Designing a minibinder for an NFACT RNA-binding domain

How does a small protein grip a surface where charged side chains, aromatic rings and exposed loop backbone lie side by side? Polar groups need partners to replace the water they lose, while nonpolar groups need a close fit. A eukaryotic NFACT RNA-binding domain-containing protein poses this problem to a 73-residue binder.

Target sequence: MVYIYKLSSAPHWRCYVGEDKYENEELLKVGWEEDIWFHVDTVSSCHCYLRLPSDVSWENIPATVLTEVGQLVKLNSITGNKLPHVNVIYSPFSNLRKEKGSDIGAVSFFDRKSVKKFLVEGRRRDLTNVTMKTRIEVPLETLQRETDQNNALRRQQAKEHAEEAARKEKLQKQDEIRLKHERSYASLMQSITPVSSVDEDDFM

Starting binder: MSEDEVTEEDLEELARIAREEFEKLGPGAKHAFAEAENAFGKPVYGRFRRDGDDVALVHAEVETEENKRRYKN

Backbone model:
């Protein structure tokens, strides 16, 4: 099962957590490019993913969102929750690395420079109590279906953009051809003496 | 060549392995990880993304002491 939460600070952004290490391993197969992975820095922790809108950079996540997610991550770490404060790290899903023979669900990073860290102090029960009440459980298949649907949508949008660009280029070329013909016709009409056409008896 | 640099030969081998992993994982998997050894016997890691029939490299890196750390549930 995968846990899905609604964040008060970003109620429309998908926030999900694998139930256990087996689900965490499976989630590596279906994550989105916009997904940002969160974990307590130095101790075992849940693996929490925040799905950003495509127009939000992971480097510009609002501080209110970071605080709420950080509190959630700390709460869902057995060791981290006992500590008065922890550092929480986060990185794009694309930066996660999985080695053959590593523990189930365990990950590392390709690039340590693409990892950010922030301090989470105490327990913000005002935040976590609300967030925890929003939790629902879904099978992995629900997330898989969402990923498949999103990929299909992106392929269709890319196709439509390519077709629109081709149509605009074709119309532009057709309009250039039409304008060349109109200029040629106008030039020809200006070279004709109009007075002879007024009498019309010259058209024999 | 540096033993910590990913070569074209490494990338070709990683891509071959990634395609095999996608076959094992089935059509639902959009990401696969590949691991090989470079010419110096060091592990080389790759991450690949699949969209339909297109397989694209996301990251590739030779294992170093700096990048060995793992994060667990």
């Amino acid at each position: 099962m995968v846990y899905i939460y609604k964040l008060s600070s970003a109620p429309h952004w998908r926030c999900y957590v694998g139930e256990d290490k087996y689900e965490n391993e499976e989630l590596l197969k279906v994550g989105w490019e916009e997904d940002i992975w969160f974990h307590v820095d130095t101790v075992s922790s849940c693996h929490c993913y925040l799905r950003l809108p495509s127009d939000v950079s992971w480097e510009n996540i609002p501080a209110t969102v970071l605080t709420e997610v950080g509190q959630l991550v700390k709460l869902n770490s057995i060791t981290g929750n006992k500590l008065p404060h922890v550092n929480v790290i986060y990185s794009p899903f694309s930066n996660l690395r999985k080695e053959k023979g590593s523990d189930i669900g365990a990950v590392s990073f390709f690039d340590r420079k693409s990892v950010k860290k922030f301090l989470v102090e105490g327990r913000r029960r005002d935040l976590t109590n609300v967030t925890m009440k929003t939790r629902i459980e879904v099978p992995l298949e629900t997330l898989q279906r969402e990923t498949d649907q999103n990929n299909a949508l992106r392929r269709q949008q890319a196709k439509e953009h390519a077709e629109e660009a081709a149509r605009k280029e074709k119309l532009q070329k057709q309009d250039e051809i039409r304008l060349k013909h109109e200029r040629s016709y106008a030039s020809l009409m200006q070279s004709i003496t109009p007075v002879s056409s007024v009498d019309e008896d010259d058209f024999m | 060549m540096s033993e910590d640099e990913v070569t074209e030969e490494d990338l070709e081998e990683l891509a071959r392995i990634a395609r095999e992993e996608f076959e094992k994982l089935g059509p639902g998997a959009k990401h696969a990880f590949a691991e090989a050894e470079n010419a110096f016997g060091k592990p080389v890691y790759g991450r690949f993304r699949r969209d339909g029939d297109d397989v694209a490299l996301v990251h590739a890196e030779v294992e170093t002491e700096e990048n060995k750390r793992r994060y667990k549930n």

All structures and outcomes here are computed, and none is confirmed by experiment. Each step mutates the binder and is compared with the reference, the best design so far.

Step 1. What follows from Phe33Trp in the first strand, with Lys72Arg in the tail?

Result: The modelled interaction gets much weaker, with no reliable pose. Phe33 rests against the target's Leu28, Arg97 and Lys98, while Lys72 pairs with target Asp103 and bonds through its backbone to His39 and Ser45. Either larger replacement might fit poorly.

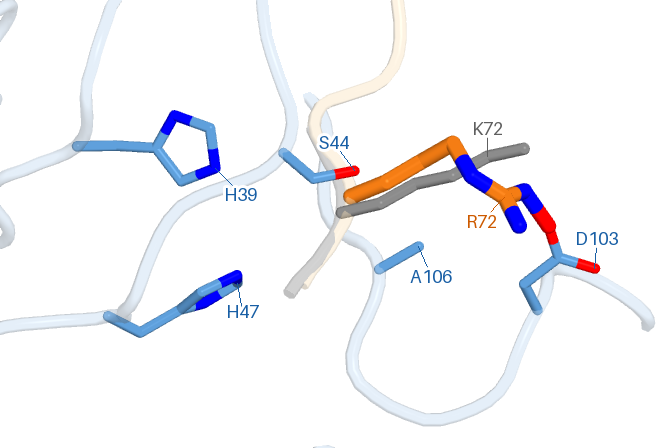
Lys72Arg near target His39, Ser44 and Asp103, with the old side chain gray, the new one orange and target residues blue. The close-ups each come from a single predicted structure, whose polar contacts are dashed; the text goes by what most predictions agree on, which may be fewer bonds.

Step 2. What does Gly28Tyr do in the loop after the first helix?

Result: The modelled interaction weakens sharply, and the placement becomes uncertain. Gly28's backbone hydrogen-bonds to target Gln144. Tyrosine may crowd this spot or restrict a bend that glycine allows.

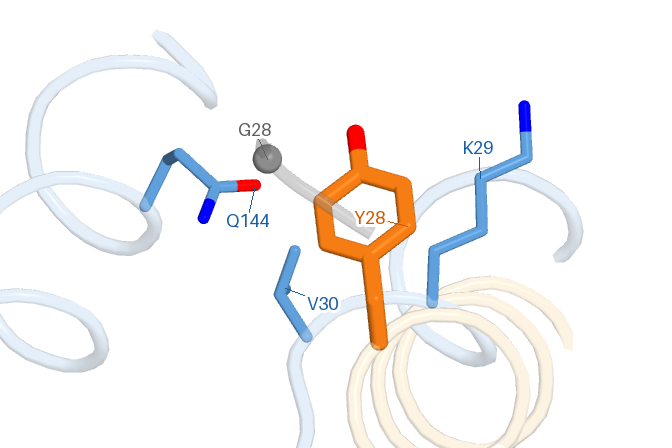
Gly28Tyr, overlaid on the earlier pose, near target Lys29, Val30 and Gln144.

Step 3. How does Arg47Leu in the second strand fare with Arg70Lys in the tail?

Result: The modelled interaction is far weaker, without a dependable pose. Arg47 hydrogen-bonds to the backbone of target Phe93 and Leu96, which leucine's side chain cannot do. Lysine could preserve Arg70's salt bridge to target Glu99, but the mutations' effects are not separated.

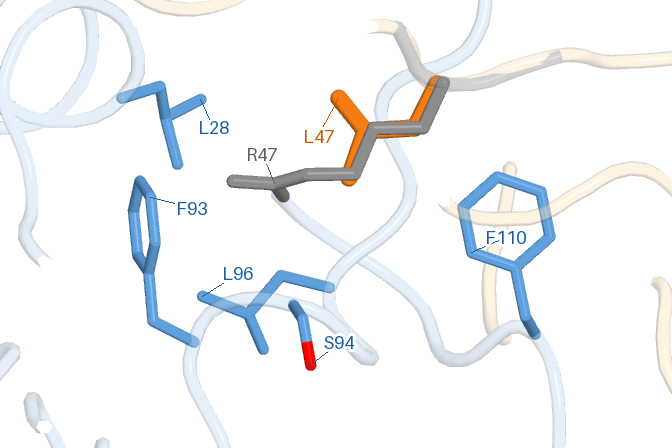
Arg47Leu, overlaid on the earlier pose, near target Phe93, Leu96 and Phe110.

Step 4. What happens with Phe33Glu alone?

Result: The modelled interaction gets much weaker, and no clear pose emerges. Although target Arg97 and Lys98 are positive, the ring may be using their hydrocarbon portions, where a carboxylate would be costly to bury.

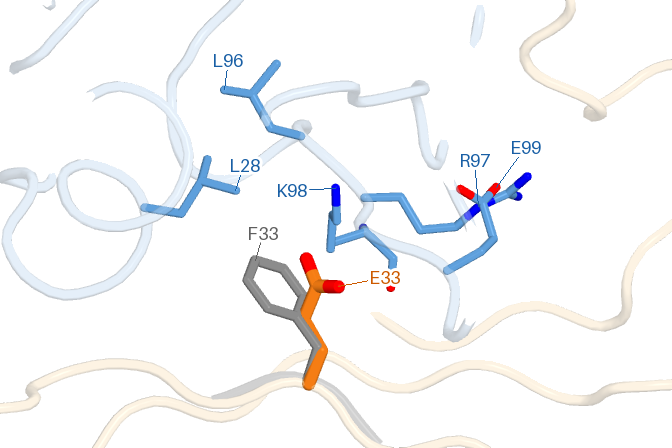
Phe33Glu, overlaid on the earlier pose, near target Leu28, Arg97 and Lys98.

Step 5. What about Phe33Asp together with Arg69Tyr in the tail?

Result: Again the modelled interaction is far weaker and the pose unresolved. Aspartate replaces the packing ring with a short acid, and tyrosine cannot supply Arg69's salt bridge to target Asp41. Both could contribute.

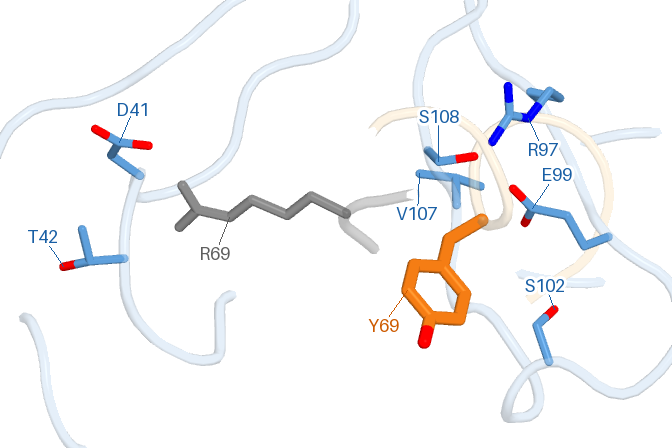
Arg69Tyr, overlaid on the earlier pose, near target Asp41, Thr42 and Val107.

Step 6. How does Phe33Tyr with Arg69Ala compare?

Result: The modelled interaction weakens greatly, leaving no trustworthy pose. Tyrosine keeps the ring but adds a hydroxyl, while alanine removes the charge facing target Asp41. Neither can be blamed individually.

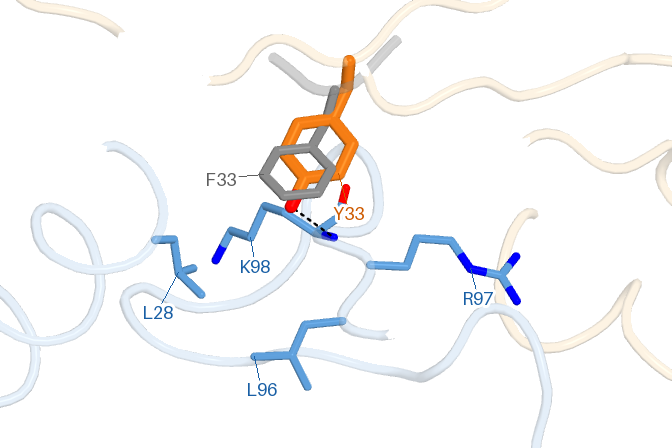
Phe33Tyr near target Leu28, Arg97 and Lys98.

Step 7. What does Glu35Met do in the first strand?

Result: The modelled interaction gets weaker, with the docking in doubt. Glu35 hydrogen-bonds to the backbone of target Lys100. Methionine is similar in length but bonds poorly, which may explain the loss.

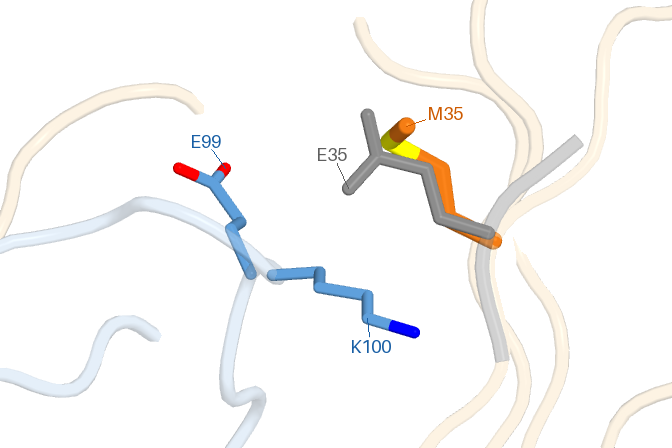
Glu35Met near target Glu99 and Lys100.

Step 8. What is the effect of Arg47Tyr?

Result: A much weaker modelled interaction follows, with no settled pose. Besides bonding to target backbone, Arg47 lies against the target's Phe93, Ser94 and Phe110. Tyrosine, like leucine, probably cannot match its combination of reach, charge and hydrogen-bond donors.

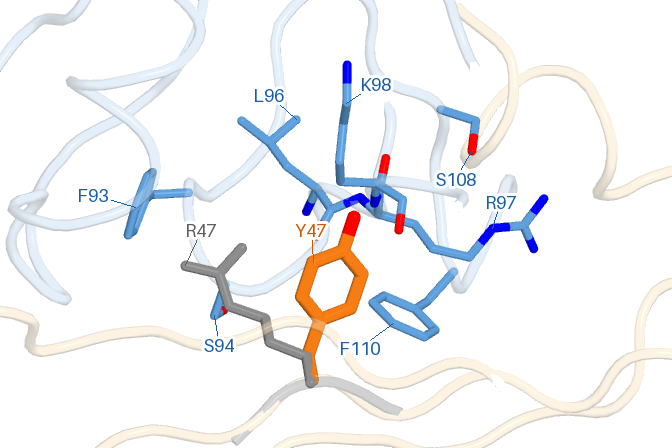
Arg47Tyr, overlaid on the earlier pose, near target Phe93, Ser94 and Phe110.

Step 9. How does Leu25Lys in the first helix fare?

Result: The modelled interaction is weaker, and the binder's position is unclear. Leu25 leans on target Lys29, so the mutation plausibly trades nonpolar contact for repulsion between positive charges.

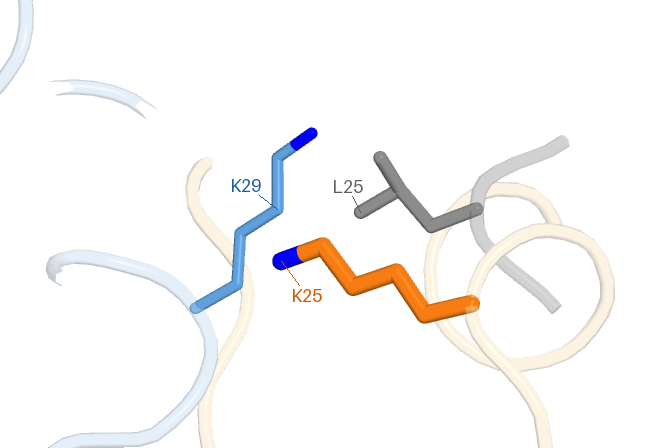
Leu25Lys beside target Lys29.

Step 10. What follows from Val58Thr and Glu61Thr in the third strand?

Result: The modelled interaction gets much stronger, and this design becomes the reference. Thr58 gives up valine's contact with target Ser94, which the binder's His59 now rests against. Thr61 keeps glutamate's contact with target Phe110. Threonine suits strands, and removing a charge beside that ring may help, but the credit belongs to the pair.

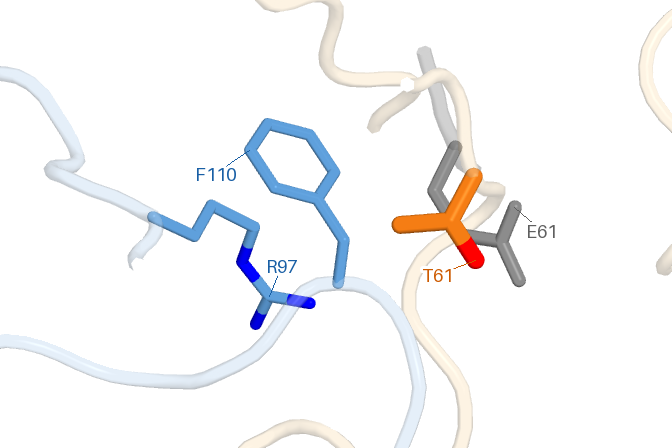
Glu61Thr near target Arg97 and Phe110.

Step 11. What does Phe33Asn do to this reference?

Result: The modelled interaction weakens sharply. The ring's packing against target Arg97 and Lys98 disappears, and asparagine, apparently too short, finds no lasting contact. The binder's Arg47 also loses its bond to the backbone of target Leu96.

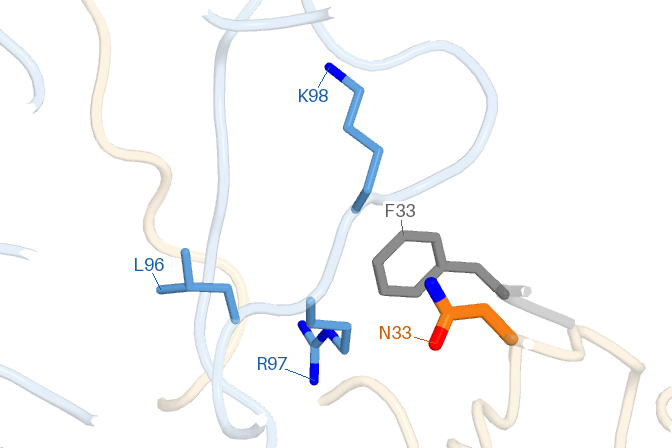
Phe33Asn near target Leu96, Arg97 and Lys98.

Step 12. What happens with Arg69Tyr by itself?

Result: The modelled interaction gets weaker. Arginine offers target Asp41 a salt bridge and a bond to its backbone, whereas tyrosine only grazes the target's Thr42, Val107 and Ser108. Losing the charge pair is the likely cost.

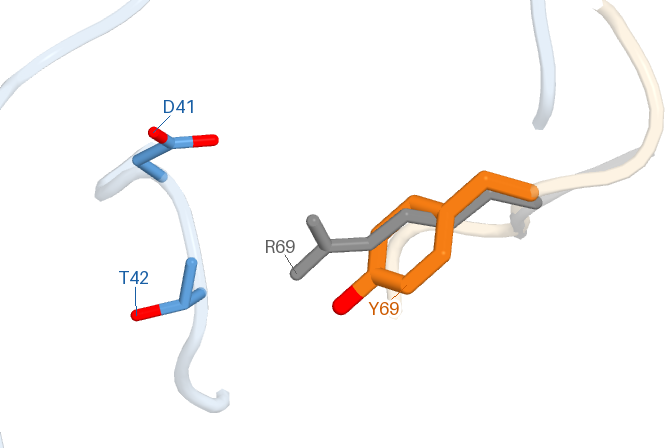
Arg69Tyr near target Asp41 and Thr42.

Step 13. How does Arg69Trp compare with the reference?

Result: This modelled interaction is also weaker. Tryptophan merely brushes target Val107, Ser108 and Phe109. The binder's Tyr71 picks up a hydrogen bond to target Asp41, but that seems not to repay the missing salt bridge.

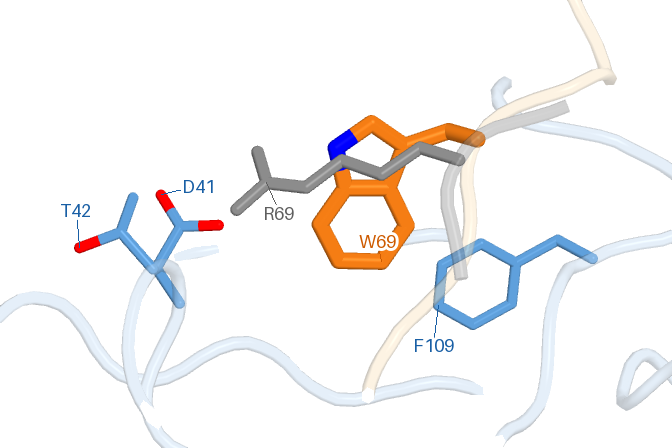
Arg69Trp near target Asp41, Thr42 and Phe109.

Step 14. What is the effect of Glu35Gln?

Result: The modelled interaction strengthens, and the mutation joins the reference. Glutamine keeps both the packing on target Lys100 and the bond to its backbone, so these contacts do not explain the gain. A neutral amide may be more comfortable near target Glu99 while retaining the hydrogen bonding that methionine lacks.

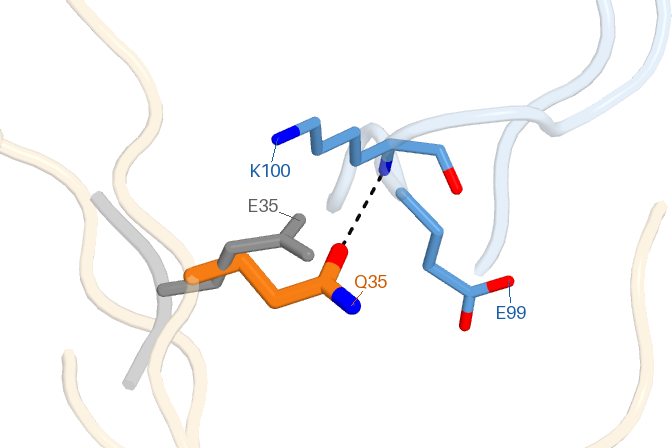
Glu35Gln near target Glu99 and Lys100.

Step 15. What does Gly46Ala do in the second strand?

Result: The modelled interaction is essentially unchanged, so glycine stays. Both residues only skim target Phe110, and the added methyl finds no new partner.

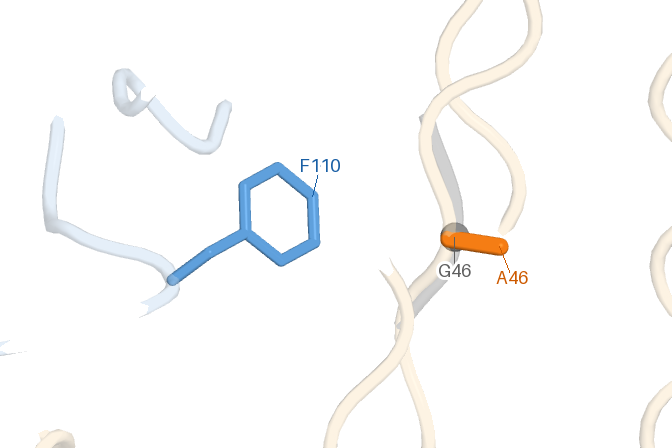
Gly46Ala near target Phe110.

Step 16. How does His31Phe in the first strand fare?

Result: The modelled interaction gets stronger, giving a new reference. Phenylalanine gives up histidine's hydrogen bond to the backbone of target Leu28 and packs against that residue instead, while keeping target Lys29 and Phe93. A less polar ring probably suits this patch. Nearby, the binder's Phe33 reaches target Phe110, and its Arg47 exchanges contact with target Phe93 for a salt bridge to target Glu33.

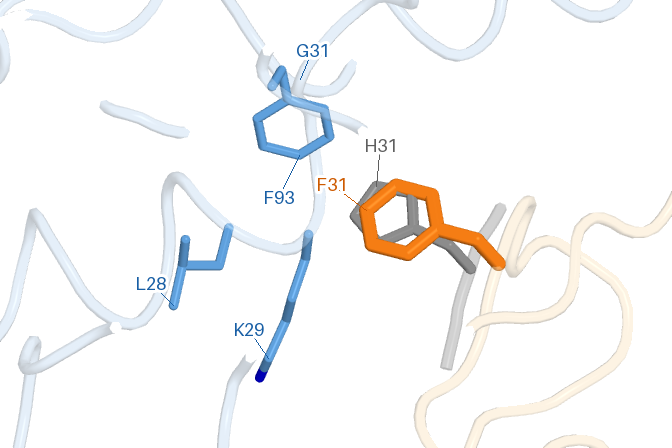
His31Phe near target Leu28, Lys29 and Phe93.

Step 17. What happens with Phe33Gln?

Result: The modelled interaction stays about level, and the reference keeps phenylalanine. Glutamine retains contact with target Phe110 and replaces packing on target Arg97 and Lys98 with hydrogen bonds to the backbone of Leu96 and Lys98. It may manage this by being longer than asparagine and neutral, unlike glutamate, though those were tried in earlier references.

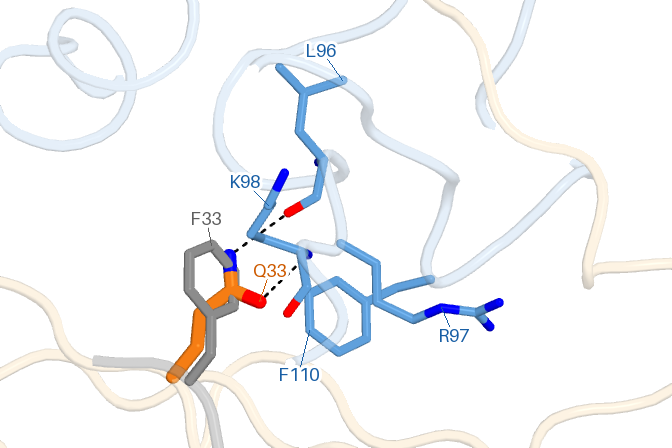
Phe33Gln near target Leu96, Arg97, Lys98 and Phe110.

Step 18. What follows from His59Tyr with Thr61Ile in the third strand?

Result: The modelled interaction becomes much weaker, and neither mutation is kept. Tyr59 touches target Asn95, Phe110 and Asp111 but loses histidine's bond to the backbone of Ser94. Ile61 contacts target Phe110 as threonine does, and the binder's Tyr71 loses its bond to target Arg112. Lost hydrogen bonds are a plausible cause, but neither mutation is tested alone.

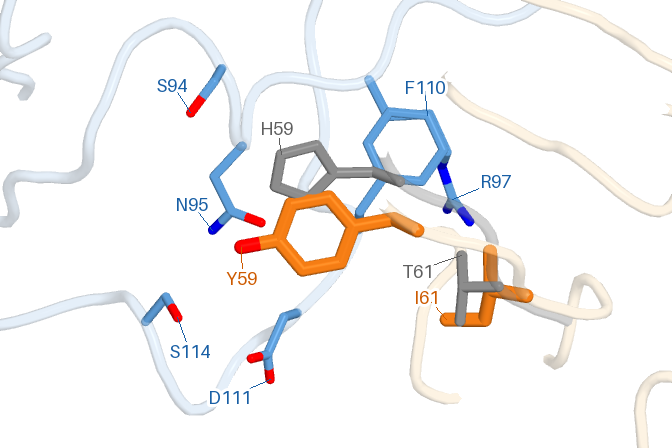
His59Tyr and Thr61Ile near target Ser94, Asn95, Phe110 and Asp111.

The best design overall comes from step 16 and carries His31Phe, Glu35Gln, Val58Thr and Glu61Thr. Its modelled interaction is much stronger than the starting binder's, and its interface is predicted with confidence.

Final binder: MSEDEVTEEDLEELARIAREEFEKLGPGAKFAFAQAENAFGKPVYGRFRRDGDDVALTHATVETEENKRRYKN

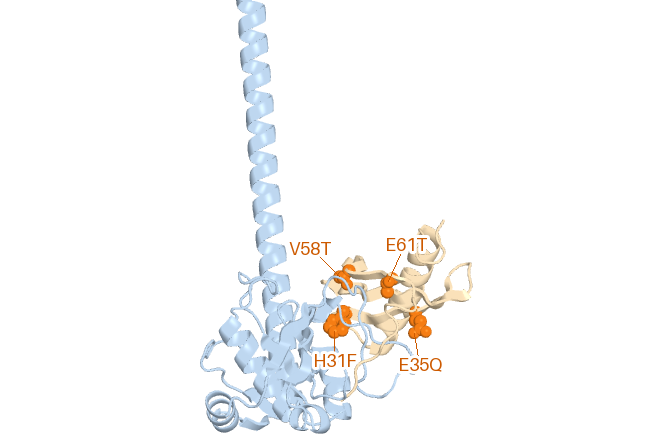
The final complex, with the target pale blue, the binder pale orange and side chains that differ from the start as orange spheres.

What does this target want from a binder? The predictions favor a nonpolar ring at binder position 31 against target Leu28, Lys29 and Phe93, and phenylalanine or glutamine at 33. They favor glutamine at 35 for the backbone of target Lys100, and threonines at 58 and 61, taken together, around a His59 that bonds to target Ser94. Arginines at 47 and 69 meet target Glu33 and Asp41.

The binder's tail also carries much of the modelled interface. Arg70 and Lys72 pair with target Glu99 and Asp103, while the untested Tyr71 nestles among target Trp37, His39, Ile89 and Phe109. The predictions argue against tyrosine at binder position 28 or 47, lysine at 25, methionine at 35, acids or asparagine at 33, and aromatic rings in place of Arg69.